User: The target is Asp/Glu racemase: MMAARRRIGVMVPSTNTTCEADFQLVLPRSYTVHGQRLWLTNDALGEEGMLRMNGEIESGARYLATANVDAISYGCTTGSFFKGPGWDREMIDLIEHTAGVPAVATSPSVVEALRCFGAKRISVATPYPEWNNVRLRAYLEAQGFEVLNLEAEPTAAKSGNQGINDQDPSVVVEFASRACRPDADALLCSCTAWRSVEAVEEIERRIGKPVVSSNQASIWMTLRRLGHTEPITGFGRLLRSLTPAPVAA

The starting design is a 68-residue minibinder: MKAEDLGLDFEEAKKAFYAALMVYFYHYYKNGGKVNEESLAAKEFAEQALELMSDEDKKEHKKVAKSV

Expert: All structures and binding outcomes here are predicted by computation rather than measured.

User: What does the binder's Met22 to Tyr do?

Expert: The variant scores far above the starting design and becomes the baseline. On the binder's first helix, Tyr22 keeps methionine's packing against the target's Arg137 and Ala138 and adds a hydrogen bond to Glu141. A ring tipped with a hydroxyl seems to suit this partly charged patch.

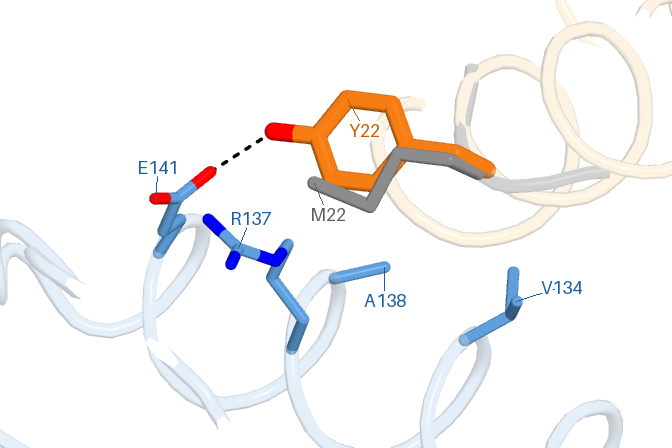
Met22 to Tyr near the target's Arg137, Ala138 and Glu141, with the old side chain gray, the new one orange and target residues blue. The close-ups each come from a single predicted structure, whose polar contacts are dashed; the text counts only contacts that most of the models share.

User: And Val64 to Tyr with Ala65 to Leu?

Expert: This is more likely to bind, by the model, and both replacements carry forward. In the third helix, Tyr64 meets the target's Trp131 as valine did, perhaps with a broader surface. Neither residue at 65 makes steady target contact, and binder Ser67 loses a backbone hydrogen bond to the target's Arg135. Neither replacement can take sole credit.

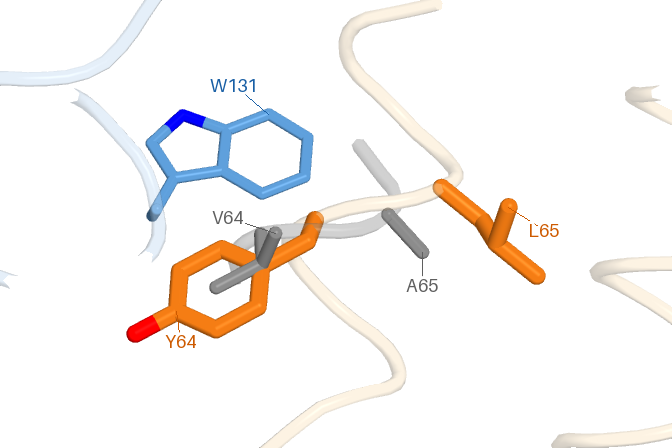
Val64 to Tyr and Ala65 to Leu, with the target's Trp131.

User: What about Tyr28 to Lys with Tyr64 to Arg?

Expert: It scores far below the baseline, and the model cannot place the binder reliably. First-helix Tyr28 rests against the target's Lys83, and Tyr64 against Trp131. Two rings give way to positive charges, one possibly repelled by Lys83, though either change could be responsible.

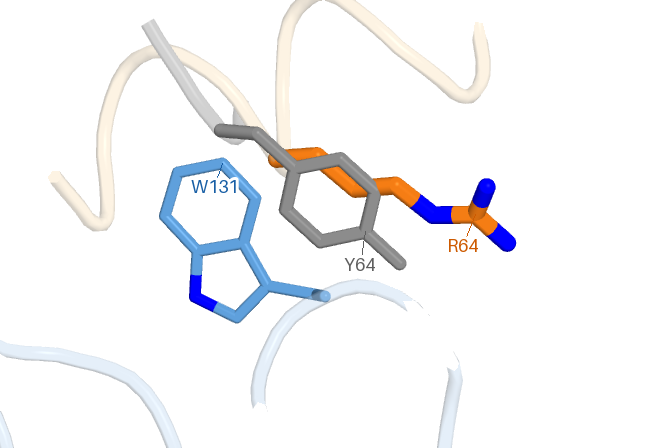
Tyr64 to Arg by the target's Trp131, overlaid on the earlier pose.

User: Phe25 to Tyr and Tyr28 to Ala?

Expert: By the model, binding is much less likely. In the first helix, Tyr25 still lies against the target's Arg135 and adds a hydrogen bond to Glu47, but Ala28 no longer reaches Lys83. Binder Tyr29 also loses its contact with Arg135 and its hydrogen bond to the target's Phe82 backbone. These losses may outweigh the new bond.

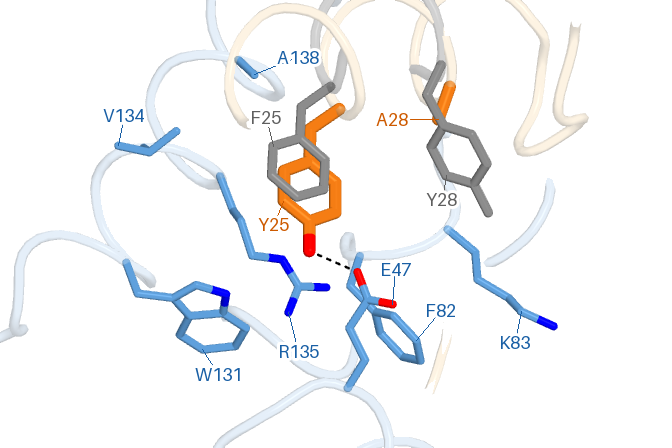
Phe25 to Tyr and Tyr28 to Ala, with the target's Glu47, Phe82, Lys83 and Arg135.

User: How does Tyr18 to Met with Tyr29 to Gln fare?

Expert: Far below the baseline. Both sit on the first helix. Met18 keeps contact with the target's Glu130 and adds Val134. Tyr29 nestles among the target's Phe81, Phe82, Gly84, Arg135, Ala138 and Tyr139, whereas Gln29 touches Tyr139 and Ala142 and hydrogen-bonds to the backbone of Phe81 instead of Phe82. Thinner packing is a plausible cause, but Met18 may contribute.

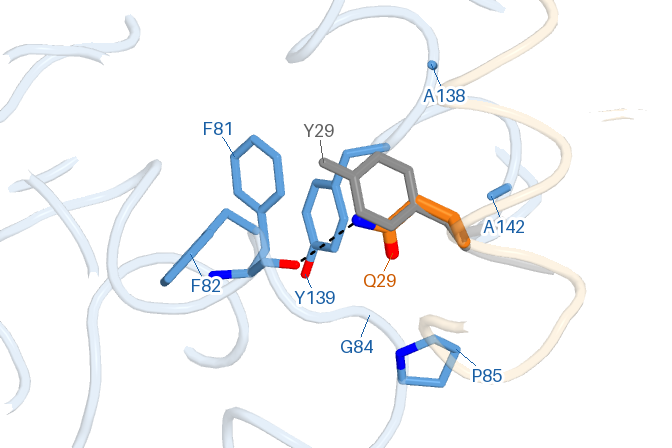
Tyr29 to Gln among the target's Phe81, Phe82, Tyr139 and Ala142.

User: What happens with Ser67 to Tyr?

Expert: The model rates it much less likely to bind. Ser67, in the third helix, touches the target's Glu47. Tyr67 instead lies against Glu130, Trp131 and Val134, hydrogen-bonding to Glu130, with the binder in a different pose. The bulky ring may not fit the earlier arrangement.

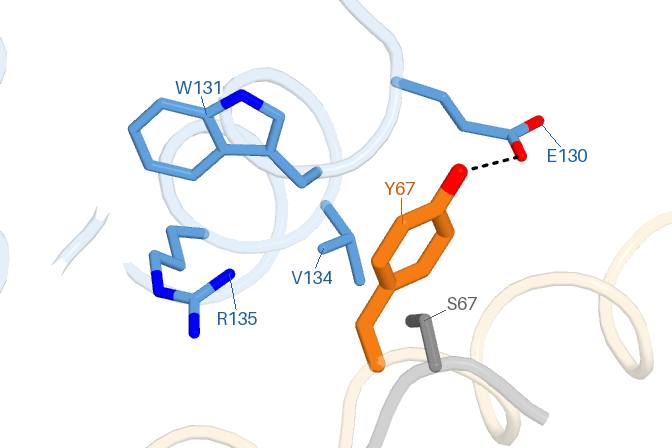
Ser67 to Tyr near the target's Glu130, Trp131 and Val134, with the old binder overlaid on the new pose.

User: And Tyr28 to Glu?

Expert: That scores far below the baseline, with no dependable pose. Glutamate could in principle pair with the target's Lys83, so the result suggests that tyrosine's flat surface against the lysine matters more than an opposite charge.

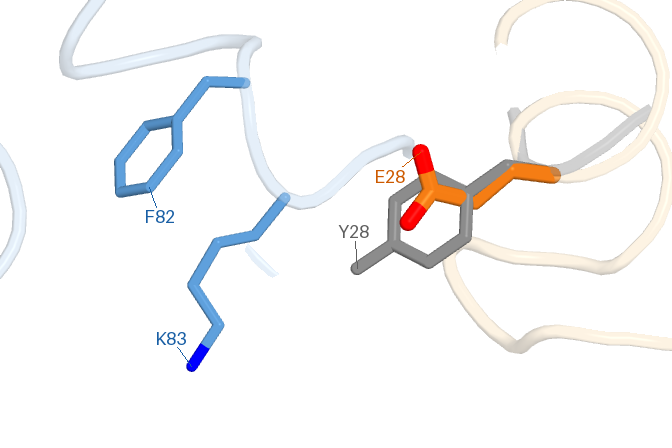
Tyr28 to Glu beside the target's Phe82 and Lys83, overlaid on the earlier pose.

User: Phe25 to Val together with Lys30 to Ser?

Expert: Binding becomes far less likely, by the model, and the binder's placement is uncertain. On the first helix, Phe25 contacts the target's Arg135, and Lys30 its Ala142. Shortening both probably removes packing, but their effects cannot be separated.

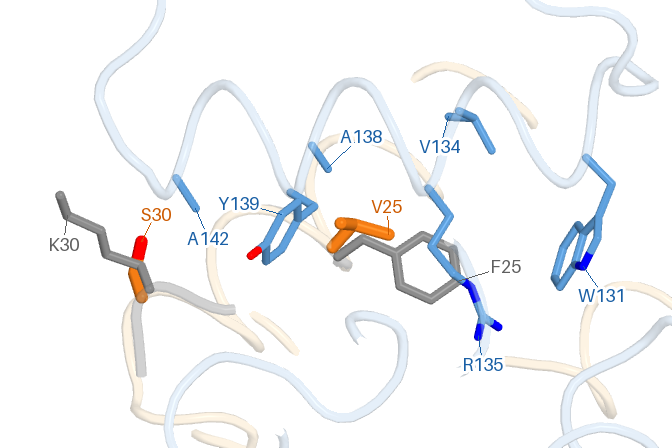
Phe25 to Val and Lys30 to Ser near the target's Arg135 and Ala142, overlaid on the earlier pose.

User: What does Leu21 to Met do?

Expert: It scores above the baseline and takes its place. This first-helix position trades contact with the target's Val134 for Trp131. Binder Phe17 now reaches Trp131 too, and Phe25 reaches Val134. Flexible, unbranched methionine may let these hydrophobic residues settle together around the tryptophan.

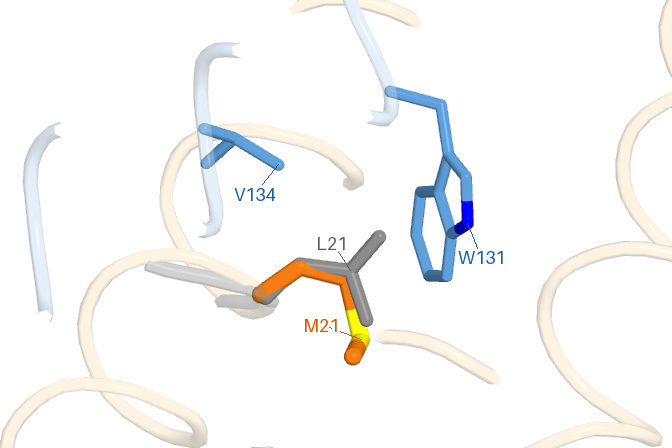
Leu21 to Met, with the target's Trp131 and Val134.

User: And Tyr29 to Ser?

Expert: By the model, it is less likely to bind. Serine only grazes the target's Pro85, Tyr139 and Ala142, giving up tyrosine's broad packing and its hydrogen bond to the Phe82 backbone. Binder Tyr22 also stops packing against the target's Glu141. Serine appears too short to fill the site.

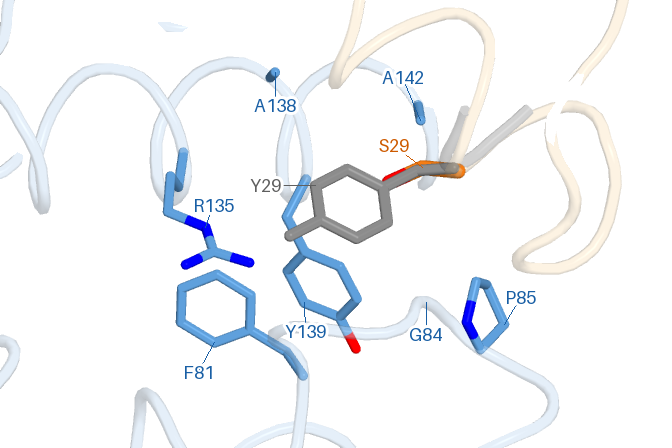
Tyr29 to Ser near the target's Pro85, Tyr139 and Ala142.

User: How about Phe17 to Val with Tyr22 to Leu?

Expert: The pair scores far below the baseline. Val17, on the first helix, loses the target's Trp131, as do binder Met21, Phe25 and Val68. Leu22 retains the target's Arg137 and Ala138 but neither touches nor bonds to Glu141. Either loss could explain the drop.

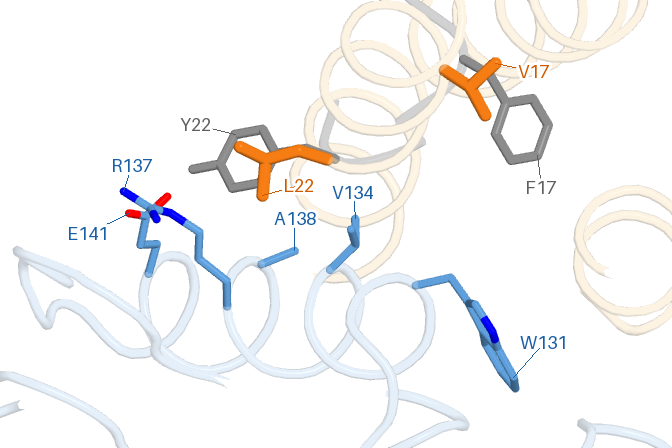
Phe17 to Val and Tyr22 to Leu, with the target's Trp131, Arg137, Ala138 and Glu141.

User: Tyr22 to Phe with Phe25 to Ile?

Expert: This variant is much less likely to bind, by the model. Phe22 keeps the packing but lacks the hydroxyl that bonds to the target's Glu141. Ile25 trades the target's Val134 for Ala138. Binder Phe17 loses Trp131, Tyr28 moves from Lys83 to Pro85, and Tyr29 switches its backbone partner from Phe82 to Phe81, suggesting a shift along the helix.

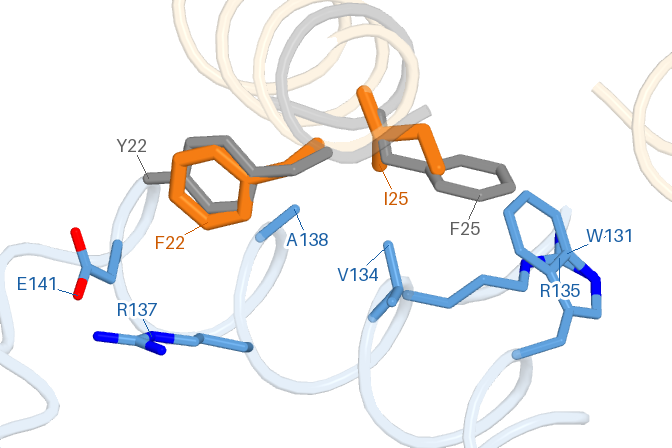
Tyr22 to Phe and Phe25 to Ile, with the target's Val134, Ala138 and Glu141.

User: What about Tyr18 to Leu with Lys30 to Trp?

Expert: It scores far below the baseline. Leu18 keeps the target's Trp131 and Val134 but loses Glu130, while Trp30 touches just Ala142, as lysine did. Binder Phe17, Met21 and Phe25 all lose Trp131, so either replacement may be unsettling that cluster.

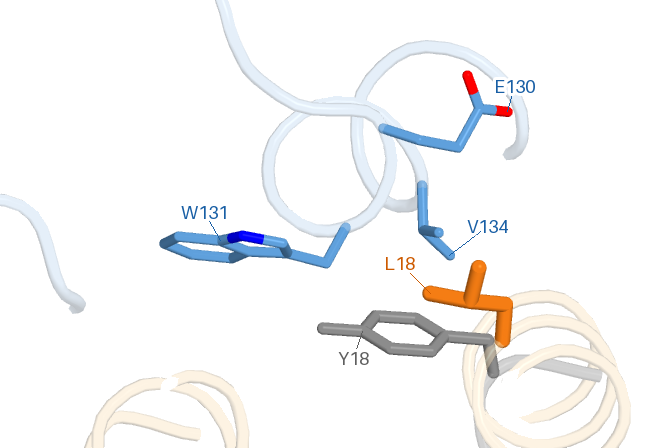
Tyr18 to Leu beside the target's Glu130, Trp131 and Val134.

User: And Phe25 to Ile alone?

Expert: Even alone, it makes binding far less likely, by the model. Ile25 again trades the target's Val134 for Ala138, Phe17 loses Trp131, and Tyr28 leaves Lys83 for Pro85. Tyr29 gains hydrogen bonds to the target's Phe81 and Gly84 backbones but stops packing against Phe82. Branched isoleucine apparently cannot position the helix as the flat ring does. The earlier pair therefore cannot tell us what Tyr22's hydroxyl is worth.

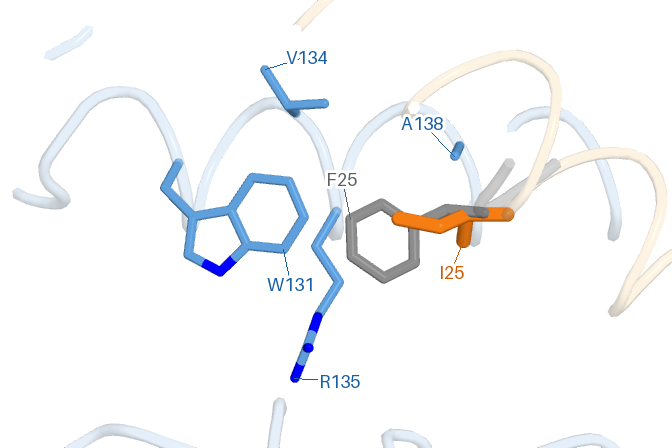
Phe25 to Ile among the target's Trp131, Val134, Arg135 and Ala138.

User: Tyr29 to Gln by itself?

Expert: It scores far below the baseline and yields no trustworthy pose. Glutamine can hydrogen-bond but, like serine, lacks a ring to set against the target's Phe81, Phe82 and Tyr139. The contacts do not explain why serine costs less.

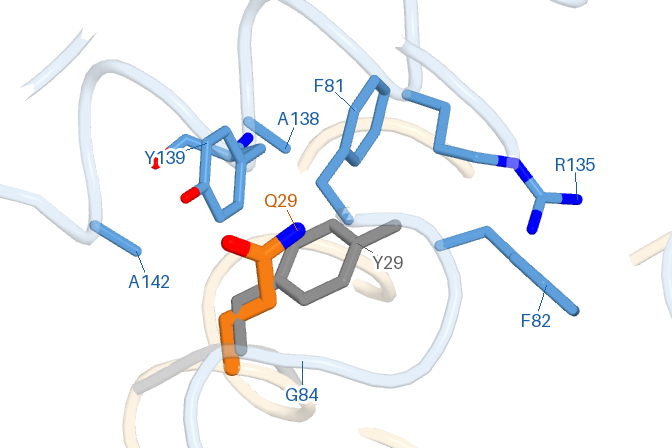
Tyr29 to Gln near the target's Phe81, Phe82 and Tyr139, overlaid on the earlier pose.

User: Which design is best overall, and what does this target want?

Expert: The best combines Leu21 to Met, Met22 to Tyr, Val64 to Tyr and Ala65 to Leu. It scores far above the start, with a confidently predicted interface: MKAEDLGLDFEEAKKAFYAAMYVYFYHYYKNGGKVNEESLAAKEFAEQALELMSDEDKKEHKKYLKSV

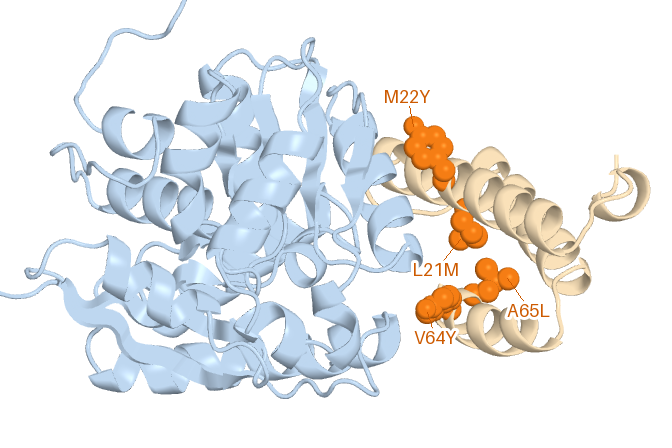
The final complex, with the target pale blue, the binder pale orange and side chains that differ from the start as orange spheres.

The predictions favor an aromatic face on the binder's first helix. Tyr22 bonds to the target's Glu141, Phe25 lies across Trp131, Val134 and Arg135, Tyr28 rests on Lys83, and Tyr29 fills the site by Phe81 and Tyr139 while bonding to the Phe82 backbone. They also favor surrounding the target's Trp131 with hydrophobic side chains: flexible Met21, along with Phe17, Tyr18, Tyr64 and Val68, though those four are not tested individually.

They disfavor isoleucine at binder position 25, glutamate at 28, serine or glutamine at 29, and bulky tyrosine at 67. New hydrogen bonds do not rescue variants that disturb the existing packing or pose.